# Designing a nanobody against a Kazal-like domain

A phenylalanine on a loop, just beyond a cysteine and a proline, is the landmark of this site on a Kazal-like domain-containing protein from Protacanthopterygii. The site also takes in strand residues and a short helix bearing acidic side chains. The binder was a nanobody of 116 residues. Every structure and effect described here came from a structural model, so each is a plausible prediction that has not been checked by experiment.

Target sequence: MFVCILNVVSLYQRQCFPMCYNYQLPGCPFNFEPVCGSNGVTYANECVLCDTIRETRRKILIVKCGPC

Starting nanobody: QVQLVESGGGLVQPRGSLRLSCAASGFTFPIVYMSWYRQAPGKEREMVSTIKISNGYTNYSDSVKGRFTISRDNAKNTVYLHMNSLKPEDTAVYYCNANTPEPVPWGQGTQVTVSS

Co-folded model of the target and the binder:
């Protein structure tokens, strides 16, 4: 089970729901800390994944730290 | 399916300039970011610059800040990398990438060579 609202502390660090509430910027920082989305797409960092959710209104979860 | 085509590379003298183009086609979702990467022989591919398509927000690696400018032409689904003050260490194959909710394959890239 990795739908994370119930497992926020442990799974939040690595998996499940991205913490998108923390990313309310006009654009994302230039850091490369990749995450693998539930859609099979590698995102450069969590912020980019969160922007993708906001801009496209698609639900995307983190399935692992690092690239797919 | 999304396809990215890089062009505009070539041989240039130090302190010269080039403009790279990346044309995107075949996307079914909005593209959120477009980015330039580069890869020199024997090195890992590295991020060079990004632009957020909806609002034009840009970012650059420290190694290119002040020398490179990323821009967009949304009507043509194209982004550009304007490279000025080129150095031999900028020699690499340049790739563009697009961020969407679906996987996007890498293109063939465009070679930039800055002679000594």
């Amino acid at each position: 089970m990795f739908v994370c609202i119930l497992n926020v502390v442990s799974l939040y660090q690595r998996q499940c729901f991205p913490m998108c509430y923390n990313y309310q910027l006009p654009g994302c920082p230039f850091n490369f800390e990749p995450v693998c989305g539930s859609n099979g797409v590698t995102y450069a960092n969590e912020c980019v994944l969160c922007d993708t959710i906001r801009e496209t209104r698609r639900k995307i979860l983190i399935v692992k730290c690092g690239p797919c | 399916q999304v396809q990215l085509v890089e062009s505009g590379g070539g041989l240039v003298q130090p302190r010269g300039s080039l403009r790279l183009s990346c044309a995107a086609s075949g996307f079914t979702f909005p593209i959120v970011y477009m980015s330039w990467y580069r890869q020199a022989p024997g090195k890992e591919r590295e991020m060079v610059s990004t632009i957020k398509i909806s609002n034009g927000y840009t970012n650059y690696s420290d190694s290119v800040k002040g020398r490179f400018t990323i821009s967009r032409d949304n009507a043509k689904n194209t982004v550009y990398l304007h490279m000025n003050s080129l150095k031999p260490e900028d020699t690499a194959v340049y790739y563009c990438n697009a961020n969407t909710p679906e996987p996007v394959p890498w293109g063939q890239g465009t070679q930039v060579t800055v002679s000594s």

Residues are numbered sequentially along each chain, without an antibody numbering scheme. In the starting model, the nanobody's CDR2 lay along the target's loop from Pro26 to Phe30, CDR1 met the helix around Asp51 and Glu55, and CDR3 reached the target's Asn39, Val41, Tyr43 and Arg58. Each candidate was made from the best design so far, called the template, and compared with it. All mutations were in the nanobody.

## 1. N55G

The candidate carrying N55G, in CDR2, was predicted to bind worse and was set aside. Asn55 had made a hydrogen bond to the backbone of the target's Pro26, whereas glycine kept no lasting contact. The nanobody's Tyr57 took over a bond to the target's Cys28 from Asn59, and its Pro30 reached the target's Thr56. These adjustments apparently could not replace the asparagine. Glycine may also have made the loop more flexible.

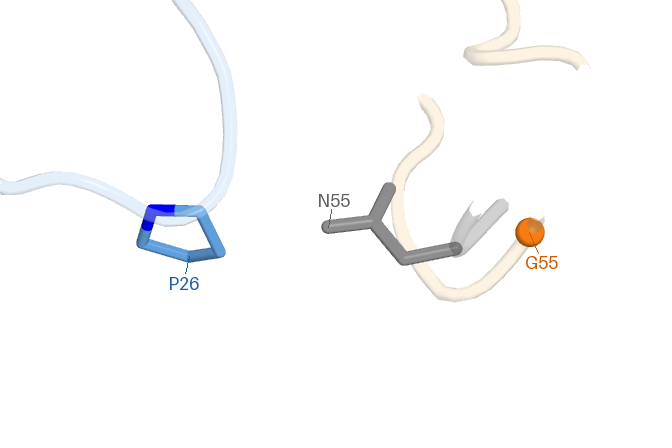
N55G beside the target's Pro26, with the old side chain in gray, the new residue in orange and the target in blue. Here and below, any dashes link polar atoms that lie close in one sampled model; some don't hold up in repeat predictions, and the text doesn't count them.

## 2. T100S and P101A

Together, the CDR3 mutations T100S and P101A improved predicted binding, and this candidate became the template. Thr100 had only grazed the target, while Ser100 made a backbone hydrogen bond to the target's Tyr43. Ala101 gave up proline's contact with the target's Thr52 but stayed against Thr56 and Arg58 and kept the backbone bond to Asn39. The nanobody's Pro30 also settled against Thr56. Smaller, less constrained residues may have let CDR3 lie more comfortably, although neither mutation could be credited separately.

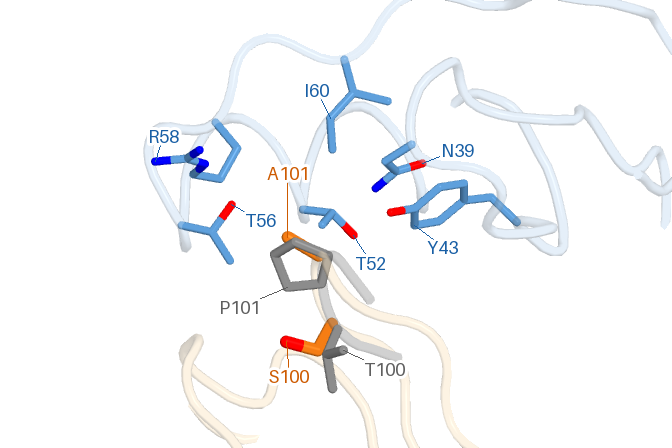
T100S and P101A among the target's Asn39, Tyr43, Thr52, Thr56 and Arg58.

## 3. A101P and E102D

Combining A101P with E102D gave a candidate predicted to bind worse, so the template stayed. Pro101 regained contact with the target's Thr52 but lost the backbone hydrogen bond to Asn39, and the nanobody's Ser100 lost its bond to the target's Tyr43. Asp102, like the glutamate before it, only brushed the target's Val41. The missing bonds suggested that the CDR3 backbone was less well placed, which either mutation could have caused.

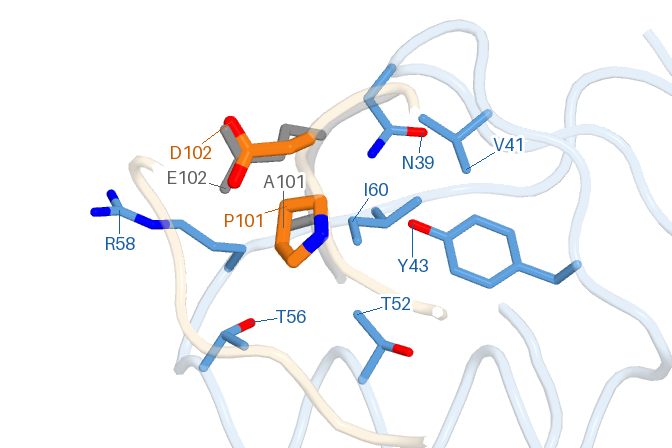
A101P and E102D with the target's Asn39, Val41, Tyr43 and Thr52.

## 4. E102H

E102H weakened predicted binding and was not kept. Glu102 had lain at the fringe of the interface near the target's Val41, and histidine made only glancing contact with Val41 and Arg58. The contacts did not explain the result. Losing a negative charge in the neighbourhood of that arginine was one possible cost.

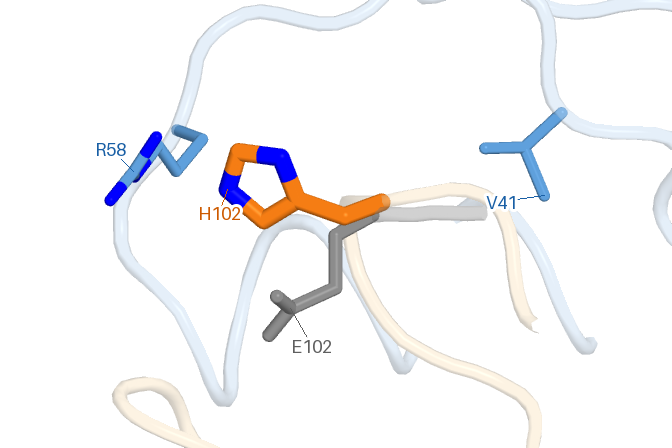
E102H near the target's Val41 and Arg58.

## 5. Y33S and N59F

With Y33S in CDR1 and N59F in CDR2, the nanobody was predicted to bind worse, and both were dropped. Tyr33 had rested against the target's Cys28 and Asp51, hydrogen bonding to the backbone of the former and to the latter. The much shorter serine held none of this. Phe59 touched the target's Gly27 and Phe30 but gave up asparagine's bond to Cys28, and the nanobody's Tyr57 slipped off Gly27. Losing the tyrosine seemed the likelier cause, though the pairing left that unproven.

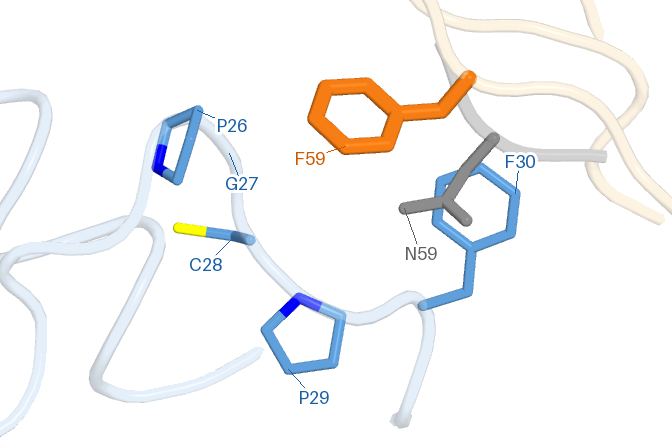
N59F beside the target's loop from Pro26 to Phe30.

## 6. V32L

The CDR1 mutation V32L was predicted to bind far worse, leaving the template in place. Val32 had fitted against Asp51, Thr52 and Glu55 on the target's helix, and leucine no longer touched Asp51. The damage spread to other nanobody residues: Pro30 left the target's Thr56, Ser54 lost its hydrogen bond to Glu55, and Asn99 lost its bond to Thr52. Leucine is just one carbon larger than valine, but it branches farther from the backbone and probably propped the surfaces apart.

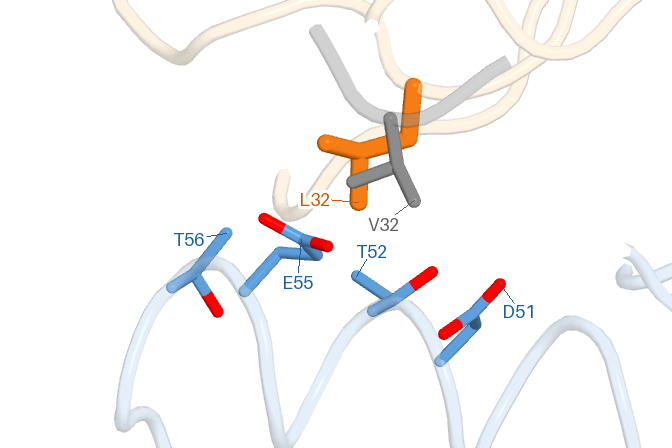
V32L against the target's Asp51, Thr52, Glu55 and Thr56.

## 7. E102D

On its own, E102D lowered predicted binding and was discarded. The slight contact at this position moved from the target's Val41 to Thr42. More tellingly, the nanobody's Asn99 lost its hold on the target's Tyr43 and Thr52, and Ser100 lost its backbone bond to Tyr43. Since aspartate kept the negative charge, charge alone could not account for the preference for glutamate. The residue may instead have helped to shape CDR3. This mutation could also have been enough to explain candidate 3.

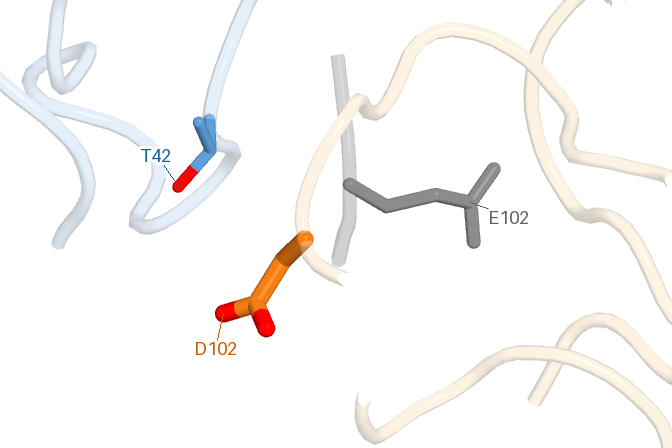
E102D near the target's Thr42, with the old nanobody laid onto the new pose.

## 8. F29M

F29M, in CDR1, left predicted binding about the same, and the template was retained. The nanobody's Phe29 had leaned on the target's Arg58. Methionine did likewise and also reached Thr56. An aromatic ring therefore seemed unnecessary here, and the additional contact brought no evident gain.

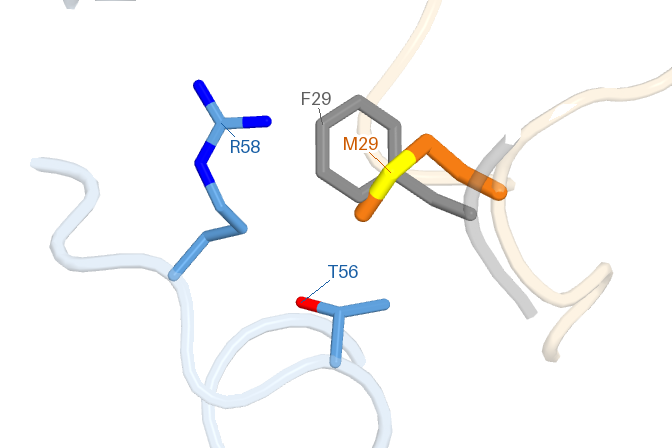
F29M next to the target's Thr56 and Arg58.

## 9. F29H and A101P

The candidate with F29H and A101P was predicted to bind worse and went no further. His29 stayed against the target's Arg58 and added a hydrogen bond to it. Pro101 touched the target's Thr52 and this time kept the backbone bond to Asn39. However, the nanobody's Asn99 lost its contacts with the target's Tyr43 and Thr52, and Ser100 lost its bond to Tyr43. Because the losses clustered in CDR3, proline was the more natural suspect, but histidine could not be ruled out.

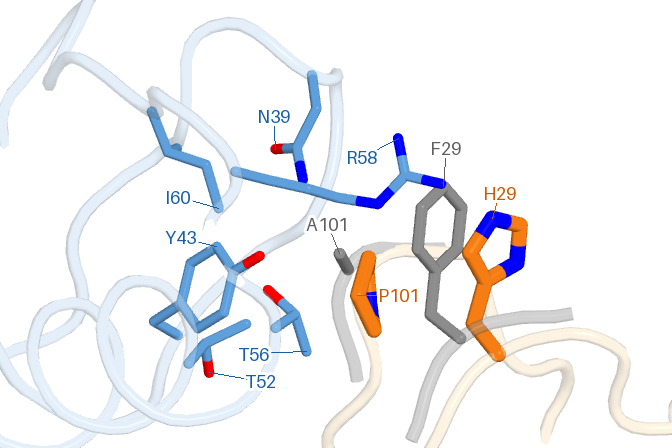
F29H and A101P with the target's Asn39, Tyr43, Thr52 and Arg58.

## 10. F29L and Y57F

Predicted binding was essentially unchanged by F29L together with Y57F, and neither was carried forward. Leu29 made only faint contact with the target's Arg58. In CDR2, Phe57 covered the target's Pro26 and Gly27 as tyrosine had, suggesting that the ring mattered more than the hydroxyl. The nanobody's Asn99 again lost its contacts with the target's Tyr43 and Thr52. As the candidate held its ground, those contacts may have been worth little.

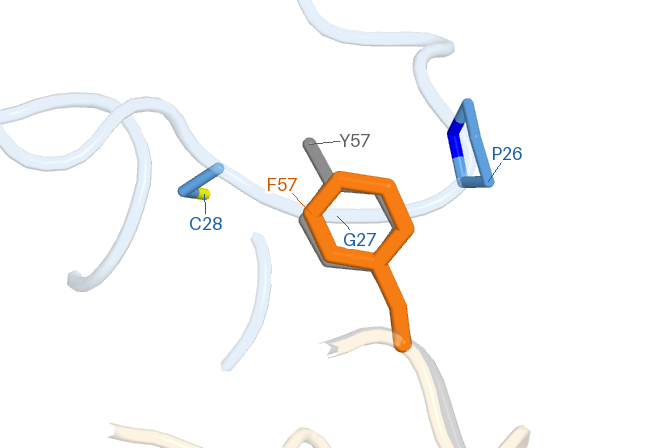
Y57F over the target's Pro26, Gly27 and Cys28.

## 11. N59I

The N59I candidate was predicted to bind better and became the new template. Asn59 had touched the target's Phe30 and hydrogen bonded to the backbone of Cys28. Isoleucine gave up that bond and lay against both Pro29 and Phe30 of the target, while the nanobody's Tyr33 also came into contact with Phe30. Covering these nonpolar rings probably outweighed the lost bond, since a polar group must shed water before it can pair with a partner. The phenylalanine tried here in candidate 5 was no fair comparison, because Tyr33 had been removed with it.

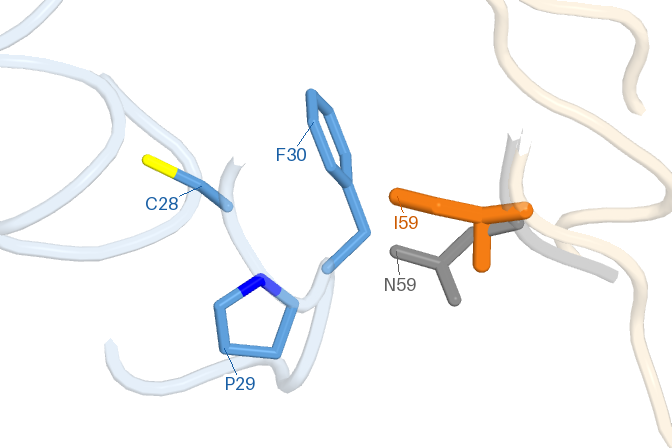
N59I beside the target's Cys28, Pro29 and Phe30.

## 12. S100T and A101P

Restoring the starting residues with S100T and A101P made predicted binding worse, so the template kept serine and alanine. The backbone bonds to the target's Tyr43 and Asn39 both survived, and proline again touched Thr52. The losses appeared in CDR1, where Pro30 left the target's Thr56 and Tyr33 no longer rested against Cys28. The result agreed with candidate 2, but suggested that the smaller pair helped through overall fit and not simply through the bond to Tyr43.

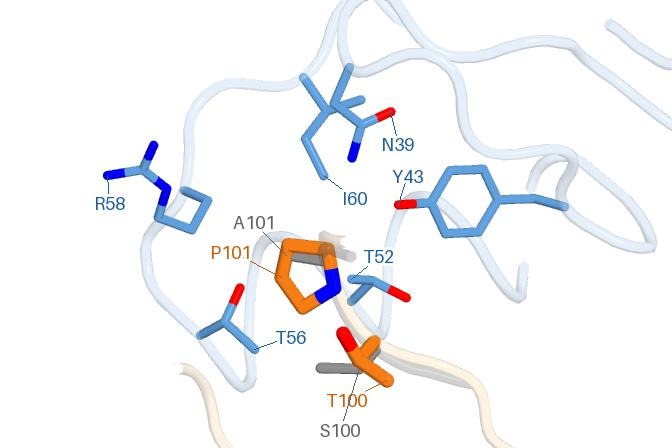
S100T and A101P among the target's Asn39, Tyr43, Thr52 and Thr56.

## 13. F29E

F29E made no appreciable difference to predicted binding and was not adopted. Glutamate kept phenylalanine's contact with the target's Arg58 and added a salt bridge to it. Such bridges often yield little when water competes for both charges, which may have been the case here. As with methionine and leucine, the position appeared tolerant.

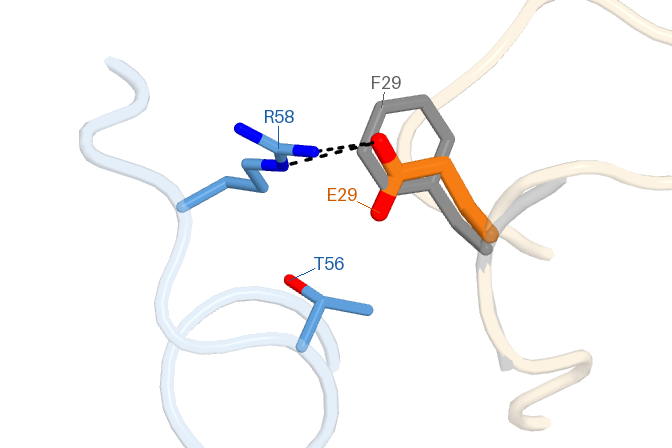
F29E near the target's Thr56 and Arg58.

## 14. Y33L and A101E

Y33L paired with A101E was predicted to bind far worse and was rejected. The model could not place this nanobody on the target with confidence, so no new contacts could be read. Tyr33 had touched the target's Cys28, Phe30, Val48 and Asp51, and leucine's side chain could not supply its hydrogen bonds. Glutamate put a long, charged side chain where alanine had fitted against the target's Thr56 and Arg58. Either change might have disrupted the interface.

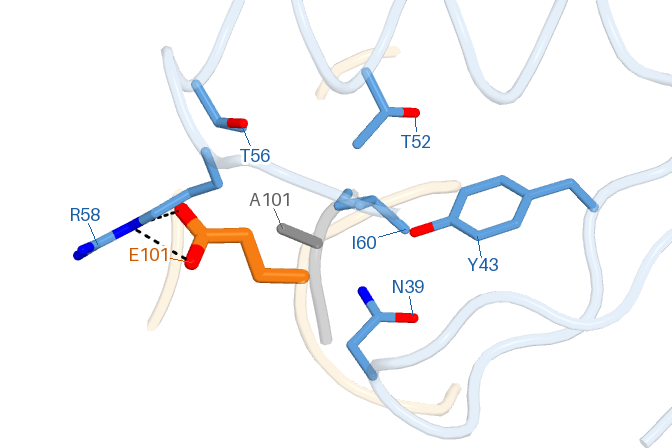
A101E with the target's Asn39, Thr52, Thr56 and Arg58.

## 15. A101K and E102R

Predicted binding fell sharply with A101K and E102R, and the template stood. Lys101 lost the backbone bond to the target's Asn39, making one to Arg58 instead, while Arg102 brought a like charge close to that arginine. The whole nanobody shifted. Its framework residue Met47 met the target's Phe32, Thr42 and Ala44, and its CDR1 lost contacts with Asp51, Thr56 and Arg58. Repulsion and added bulk were both plausible causes.

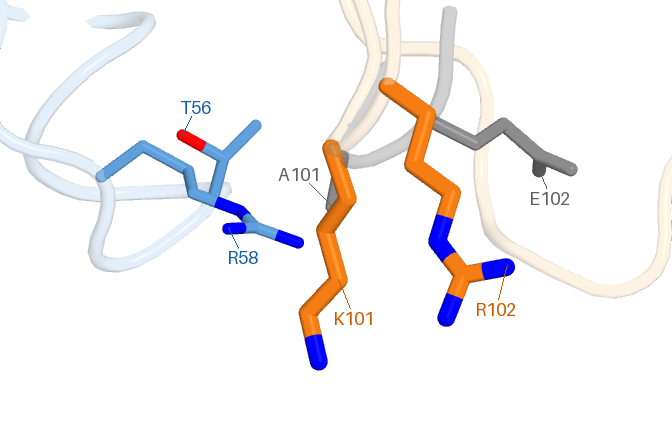
A101K and E102R near the target's Thr56 and Arg58, with the old nanobody laid onto the new pose.

## 16. V32L

Tried again on the template containing Ile59, V32L was once more predicted to bind far worse and was dropped. Leucine again lost valine's contact with the target's Asp51. The nanobody's Pro30 left the target's Thr56, Ser54 lost its bond to Glu55, and Lys52 no longer lay snugly against Glu55. The repeat strengthened the inference that there was little spare room against the helix.

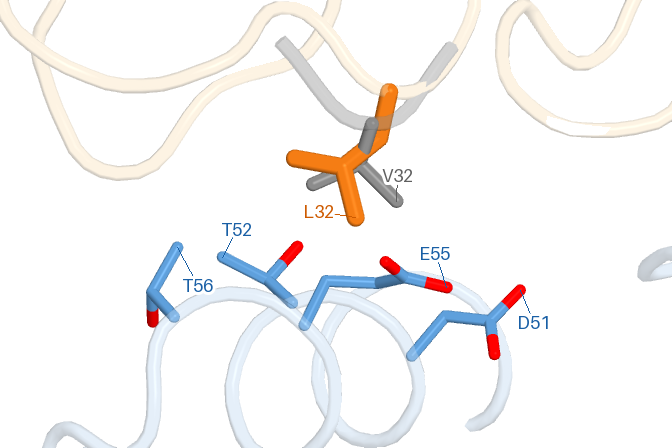
V32L facing the target's helix at Asp51, Thr52, Glu55 and Thr56.

## 17. N99V

With N99V in CDR3, the candidate was predicted to bind better and replaced the template. In the outgoing template, Asn99 had rested only against the target's Val48. Valine kept that contact and added the target's Phe30 and Tyr43. These residues offered a largely nonpolar surface, which probably suited a small hydrophobic side chain better than an amide. The change echoed N59I, as both replaced an asparagine near the target's Phe30.

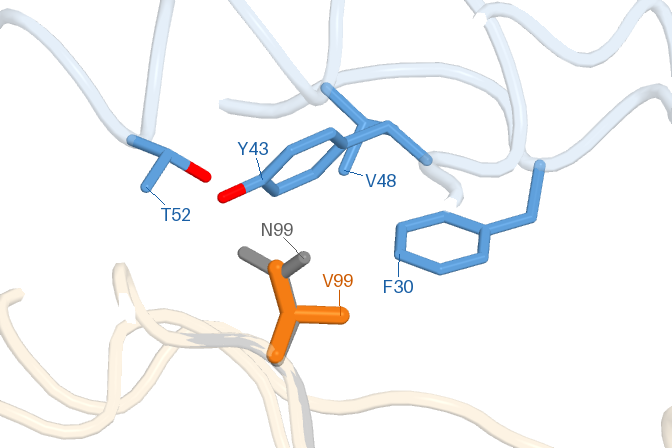
N99V among the target's Phe30, Tyr43, Val48 and Thr52.

## The final design

Candidate 17 was the best design overall, carrying N59I, N99V, T100S and P101A. It was predicted to bind far better than the starting nanobody, and its interface was modelled with confidence.

Final nanobody: QVQLVESGGGLVQPRGSLRLSCAASGFTFPIVYMSWYRQAPGKEREMVSTIKISNGYTIYSDSVKGRFTISRDNAKNTVYLHMNSLKPEDTAVYYCNAVSAEPVPWGQGTQVTVSS

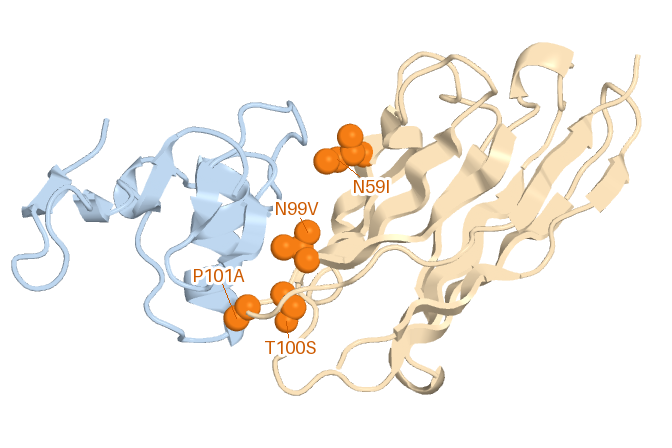
The final complex, with the target in pale blue, the nanobody in pale orange and the side chains that differ from the start as orange spheres.

## What this target wants from a binder

The predictions favored nonpolar cover around the target's Phe30. The nanobody's Ile59 supplied it beside the target's Pro29, and Val99 supplied it beside Tyr43 and Val48. Tyr33 linked this patch to the target's Cys28 backbone and Asp51. Both candidates lacking that tyrosine fared worse, though each carried another mutation.

Along the target's helix, the models favored compact Val32, with leucine a costly substitute. The nanobody's Lys52 and Ser54, never varied, provided polar partners for the helix's acidic residues. At the target's Pro26, the predictions supported hydrogen bonding from Asn55, and an aromatic ring at nanobody position 57 covered the same loop.

In CDR3, the favored choice was the small pair Ser100 and Ala101, whose backbone bonded to the target's Tyr43 and Asn39, followed by Glu102 despite its slight contact. The predictions argued against aspartate or histidine at 102 and against added positive charge near the target's Arg58. Proline or long side chains at 101 also fared poorly, though always alongside other mutations. Nanobody position 29 accepted varied side chains with no predicted gain, even from a salt bridge.